The target is the nucleic acid-binding protein asmtl from Prymnesiophyceae: MLSDLNAVRAAHIILASSSPRRVDILNNVMDLRARVVPSTFEEDLVKADYTPAGYVQENARQKALEVYRRLCAAEAPPSLVIGADTVVVADDKILEKPRSTEAATVMLSELSGRSHQVLTGVALVYGAAYGAPPTEDSFAEMTEVDFASLPPELIDAYVASGEPMDKAGSYGIQGMGGSFVTGIRGCYQNVVGFPLHRFCTRLDVDRLRRSGRAGSMESPPV

The starting design is a 64-residue minibinder: MITFTELQIRLLGDKELADAFIAFYKERARKLGDEDGYASGQYSFYEANKEFKDEALEEVLAKR

The site has two neighbouring parts. Target Pro151 and the helix carrying Glu153, Leu154, Ala157 and Tyr158 receive Thr5, Ile9 and Leu12 from the binder's first helix. The target stretch from Gly175 to Thr182 receives Phe45 and Tyr46 from the third helix, while its Met176 lies against binder Leu11 and Leu12. Binder Gln8 bridges the two parts, touching target Leu154 and hydrogen-bonding to Ser179.

All structures and binding effects here come from computation, with nothing measured. Each mutant is compared with its parent, the best design up to that point.

## Mutant 1: F45M

Binder Phe45, in the third helix, lies against target Gly175, Gly178 and Ser179. For this binder, swapping it for methionine is predicted to hinder binding. The mutant cannot be placed reliably on the target, so its contacts are unknown. Glycines leave backbone exposed, and a flexible, unbranched side chain may cover that shallow surface poorly.

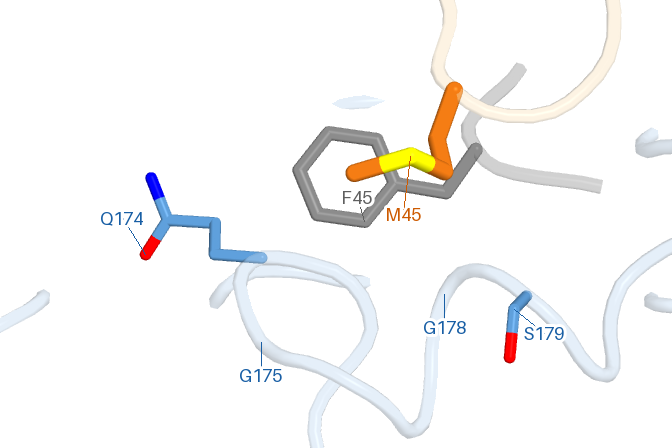
F45M beside target Gln174, Gly175, Gly178 and Ser179, with the old side chain in gray, the new one in orange and target residues in blue. The close-ups each come from a single predicted structure, whose polar contacts are dashed; the text counts only contacts that most of the models share.

## Mutant 2: L12F and N49V

Binder Leu12 rests on target Ala157, Tyr158 and Met176, while Asn49, in the third helix, only grazes Ser179. The predicted affinity with phenylalanine and valine in their places trails that of the parent. No dependable binding arrangement emerges. The ring may be too bulky for the leucine's space, but the two mutations cannot be judged separately.

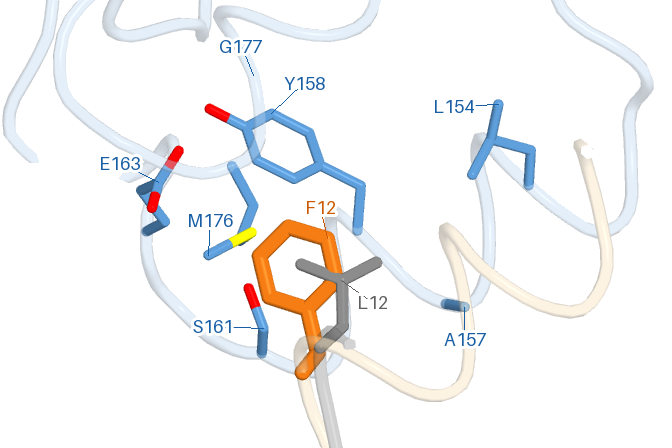
L12F laid onto the parent's pose, among target residues including Ala157, Tyr158 and Met176.

## Mutant 3: I9Y

Binder Ile9 sits on the target helix at Glu153, Leu154 and Ala157. Put simply, tyrosine here is expected to make the binder stick less tightly. The model leaves the docking uncertain. A long ring with a polar tip probably fits less easily than isoleucine between closely apposed helices.

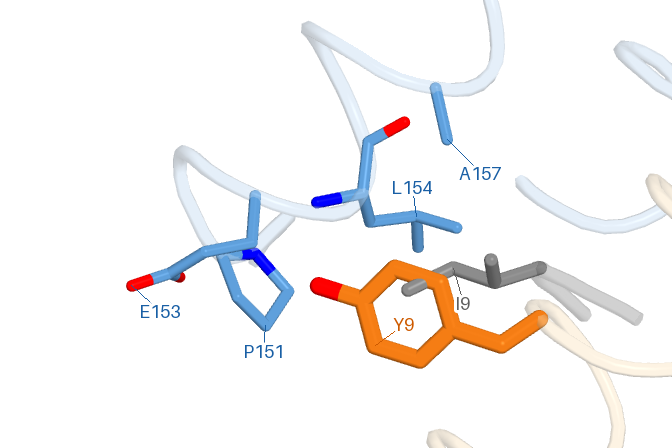
I9Y with target Pro151, Glu153, Leu154 and Ala157.

## Mutant 4: N49L

Binder Asn49, with its glancing contact to target Ser179, now changes alone to leucine. For this binder, N49L greatly helps predicted binding, and the mutant becomes the parent. Leucine also only brushes Ser179, so the contacts do not explain the gain. It favours helices more than asparagine does and may steady the third helix, or it may better suit the nonpolar surroundings of target Met176.

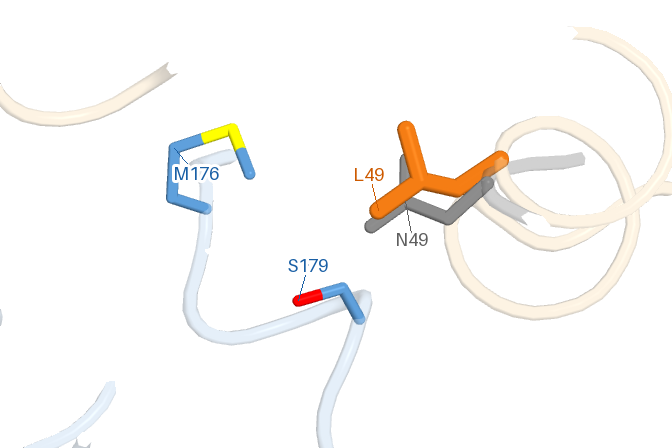
N49L with target Met176 and Ser179.

## Mutant 5: Y46Q

In the parent, Tyr46 of the third helix covers target Ser179, Val181 and Thr182. The computed affinity conferred by glutamine falls below the parent's. The new side chain merely skims those residues, along with target Ala148 and Gly178. A narrow, polar amide apparently cannot replace the broad packing face of the ring.

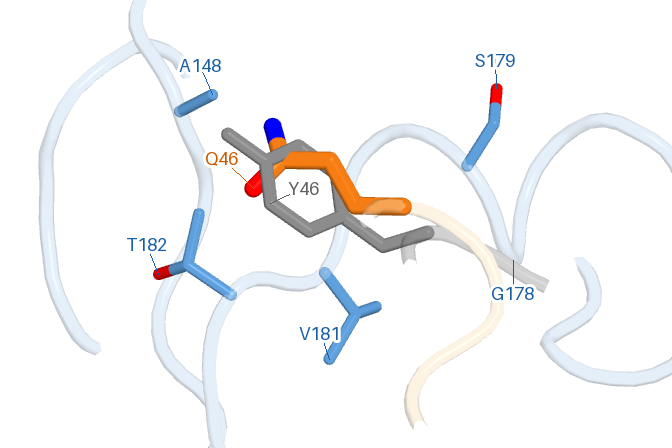
Y46Q with target Ala148, Gly178, Ser179, Val181 and Thr182.

## Mutant 6: L12Q

This mutation puts an amide where binder Leu12 meets target Ala157, Tyr158 and Met176. In the model, it makes the binder stick far less tightly. There is no trustworthy pose to inspect, but the patch is largely hydrophobic, and glutamine would probably shed water there without finding hydrogen bonds in return.

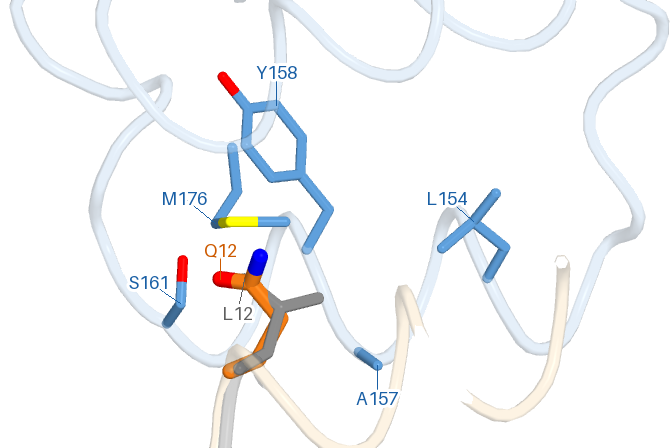
L12Q superposed on the parent's pose, near target Leu154, Ala157, Tyr158, Ser161 and Met176.

## Mutant 7: F4V and G41N

Binder Phe4, in the first helix, lightly touches target Ser179, and the loop residue Gly41 just reaches target Tyr188. Together, F4V and G41N are predicted to hinder binding. Val4 keeps no consistent contact, Asn41 leans on target Ile184, and binder Phe45 loses target Gly175. Either the smaller side chain or the loss of glycine's backbone freedom could be shifting the binder.

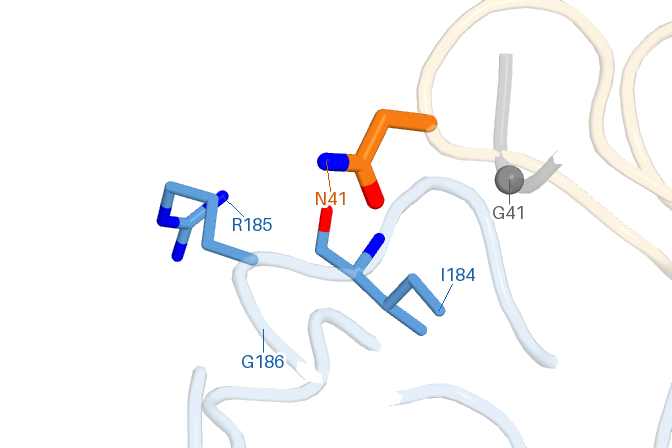
G41N with target Ile184, Arg185 and Gly186, the parent laid onto the mutant's pose.

## Mutant 8: Y38F

Binder Tyr38 lies in a loop, in marginal contact with target Val29 and Gln189. The predicted affinity with phenylalanine roughly equals that of the parent, which is retained. Phe38 has no persistent partner on the target, suggesting that the hydroxyl and its peripheral contacts contribute little.

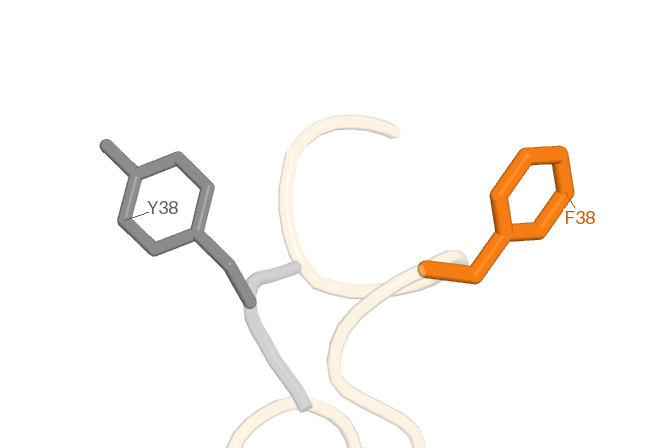
Y38F with the parent laid onto the mutant's pose and no target residue near enough to draw.

## Mutant 9: Y46L

Leucine replaces the binder's Tyr46 ring over target Ser179, Val181 and Thr182. The binder is expected to hold less tightly as a result. Leu46 still meets Ser179 and Thr182 but no longer packs against Val181. Taken with Y46Q, this suggests that the position needs reach and breadth, which hydrophobicity alone does not supply.

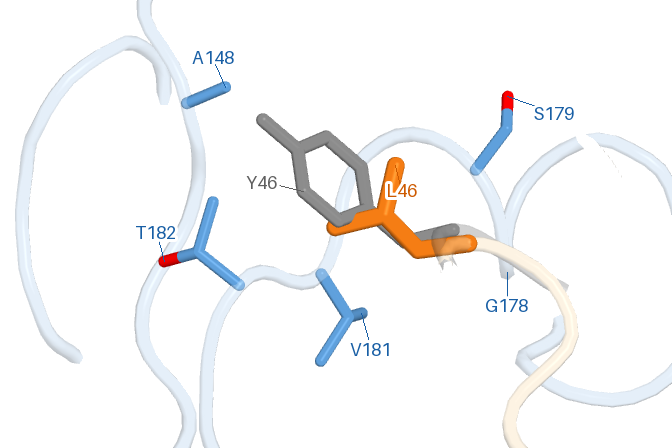
Y46L with target Ala148, Gly178, Ser179, Val181 and Thr182.

## Mutant 10: F45L

In the current parent, Phe45 lies across target Gln174, Gly175 and Gly178. For this binder, leucine helps predicted binding, and F45L is carried forward alongside N49L. Leu45 packs only against Gly178, so added contact is not the explanation. A compact, branched side chain may seat more comfortably on this backbone than a ring or a flexible methionine, although methionine was tried in a different parent.

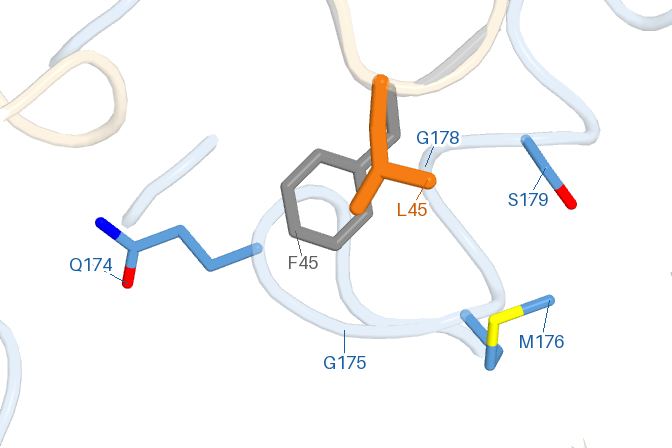
F45L with target Gln174, Gly175, Met176, Gly178 and Ser179.

## Mutant 11: Q8V

Binder Gln8 nestles against target Leu154 and Ser179, hydrogen-bonding to both the backbone and the side chain of the serine. The computed affinity conferred by valine trails the parent's by a wide margin. No convincing complex is obtained. Valine is short and its side chain cannot hydrogen-bond, so the likely cost is the loss of a polar anchor that positions the first helix.

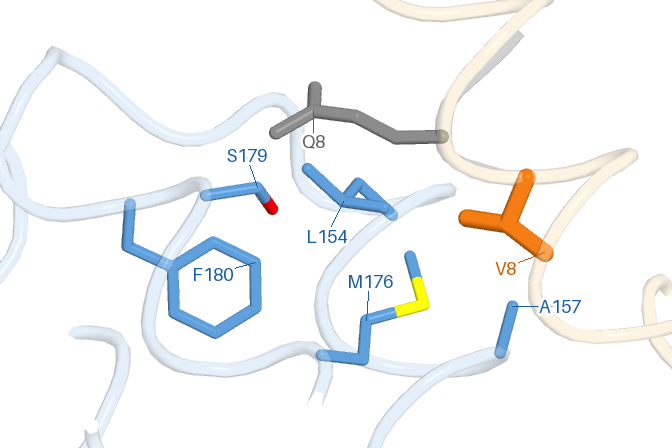
Q8V with target Leu154, Ala157, Met176, Ser179 and Phe180.

## Mutant 12: Y46T

Binder Tyr46, still spanning target Ser179, Val181 and Thr182, becomes threonine. Put simply, the modelled binder sticks less tightly. Thr46 hydrogen-bonds to the backbone of target Gly178, Ser179 and Val181, while binder Thr5 loses its packing against target Pro151. The new bonds seem not to repay the loss of the ring, and making them with so short a side chain may tilt the binder.

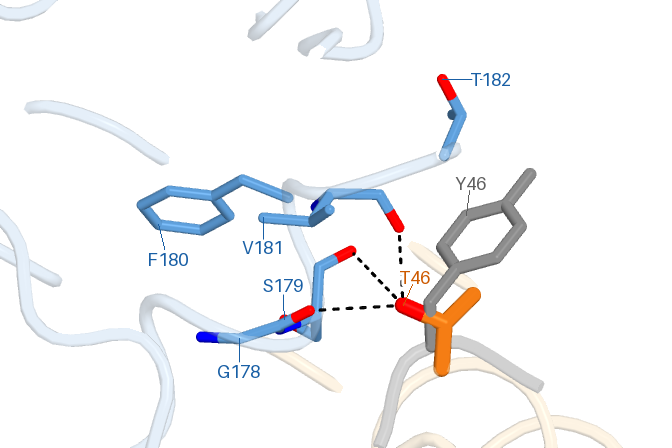
Y46T beside the target stretch from Gly178 to Thr182.

## Mutant 13: L49M

Binder Leu49 makes only slight contact with target Ser179. For this binder, methionine is predicted to be about binding-neutral, so the parent stays. Met49 settles against target Met176 and Ser179, and binder Tyr38 gains a backbone hydrogen bond to target Tyr188. Perhaps the cost of ordering a more flexible side chain offsets these additions.

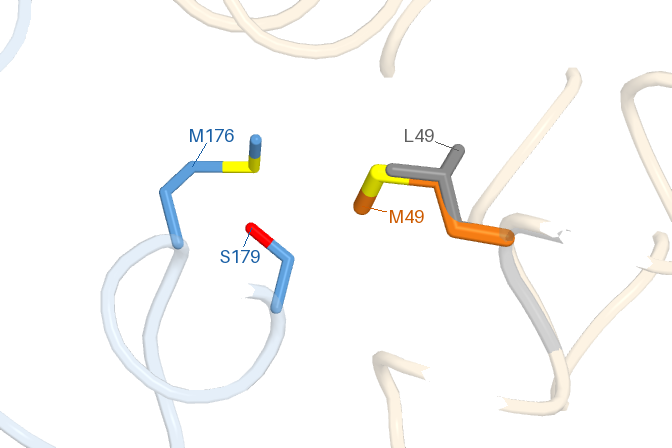
L49M with target Met176 and Ser179.

## Mutant 14: A18W and L49M

Binder Ala18, in the second helix, has no lasting contact with the target, and Leu49 just brushes target Ser179. The predicted affinity conferred by A18W with L49M exceeds the parent's, and both are carried forward. Trp18 lies on target Gly175 and Met176, and Met49 on Met176 and Ser179. Since L49M alone is about neutral, tryptophan probably supplies the gain by spanning a gap that alanine cannot, though it may cooperate with the methionine.

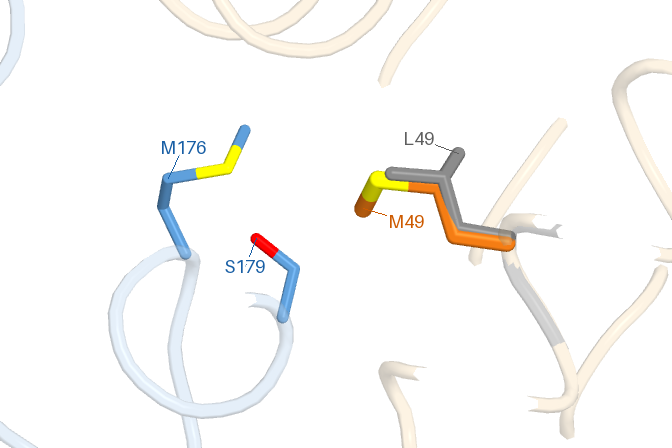
The L49M mutation of this pair, with target Met176 and Ser179.

## Mutant 15: I9M and M49H

Binder Ile9 contacts target Glu153, Leu154 and Ala157, while Met49 contacts target Met176 and Ser179. With methionine and histidine in their respective places, the binder is expected to stick much less tightly. Its position on the target is unresolved. Losing isoleucine's branched shape could loosen the first helix, and a polar ring could suit Met176 poorly, but neither effect is isolated.

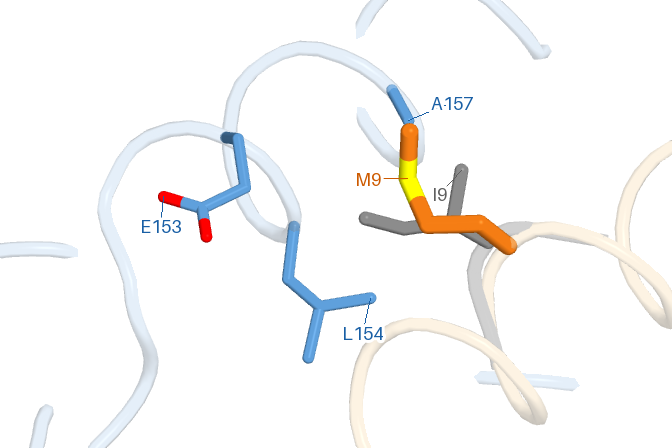
I9M with target Glu153, Leu154 and Ala157.

## Mutant 16: L45D

In this parent, Leu45 rests against target Gln174 and Gly178. Aspartate here severely hinders predicted binding. The model offers no reliable pose. Most likely a carboxylate pays heavily for leaving water to lie against a backbone-rich surface with no complementary charge.

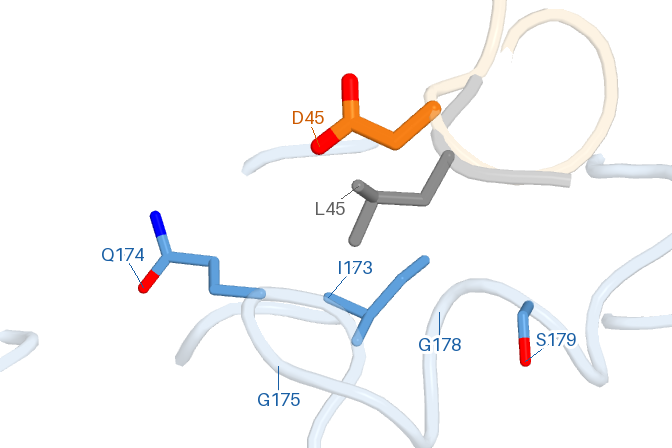
L45D laid onto the parent's pose, with target Ile173, Gln174, Gly175, Gly178 and Ser179.

## Mutant 17: W18V

Binder Trp18 covers target Gly175 and Met176. The computed affinity with valine falls far short of the parent's. Val18 has no stable contact with the target. Binder Gln8 trades its packing on target Met176 for Ser179, and binder Leu45 loses target Gln174. This supports the reading that the large ring both adds contact and helps seat the other helices.

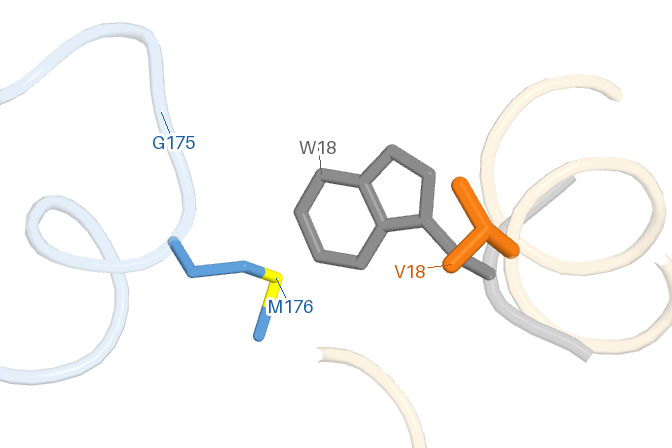
W18V with target Gly175 and Met176.

## The final design and what the target wants

The best design is mutant 14, which carries A18W, F45L and N49M relative to the start: MITFTELQIRLLGDKELWDAFIAFYKERARKLGDEDGYASGQYSLYEAMKEFKDEALEEVLAKR

Its predicted binding is far better than that of the starting design, and its interface is modelled with confidence.

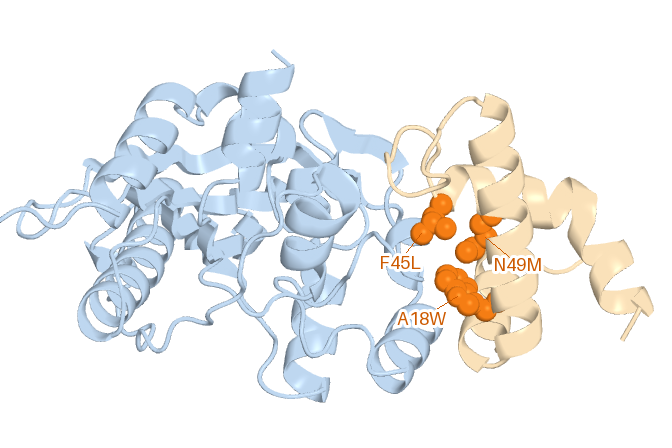
The whole final complex, with the target in pale blue, the binder in pale orange and side chains that differ from the start as orange spheres.

The predictions favour a binder that surrounds target Met176 with largely nonpolar packing and holds target Ser179 with a hydrogen bond. On the binder's first helix, that means glutamine at position 8, with Leu11 and Leu12 against the methionine and branched aliphatic residues at 9 and 12 facing the target helix. At the edges, binder Thr5 meets target Pro151, and Ala39 makes a backbone hydrogen bond to target Gln189.

On the other helices, they favour a large ring at binder position 18, where tryptophan reaches target Gly175 and Met176, and a compact leucine at 45 against Gln174 and Gly178. Position 46 does best with tyrosine spread over target Ser179, Val181 and Thr182. At 49, leucine is much preferred to asparagine, and methionine serves about as well as leucine.

They disfavour a polar side chain at 12, a negative charge or methionine at 45, tyrosine at 9, loss of the amide at 8, and smaller residues at 18 or 46. Extra contacts alone do not assure better predicted binding, since the size and shape of each side chain appear to matter at least as much.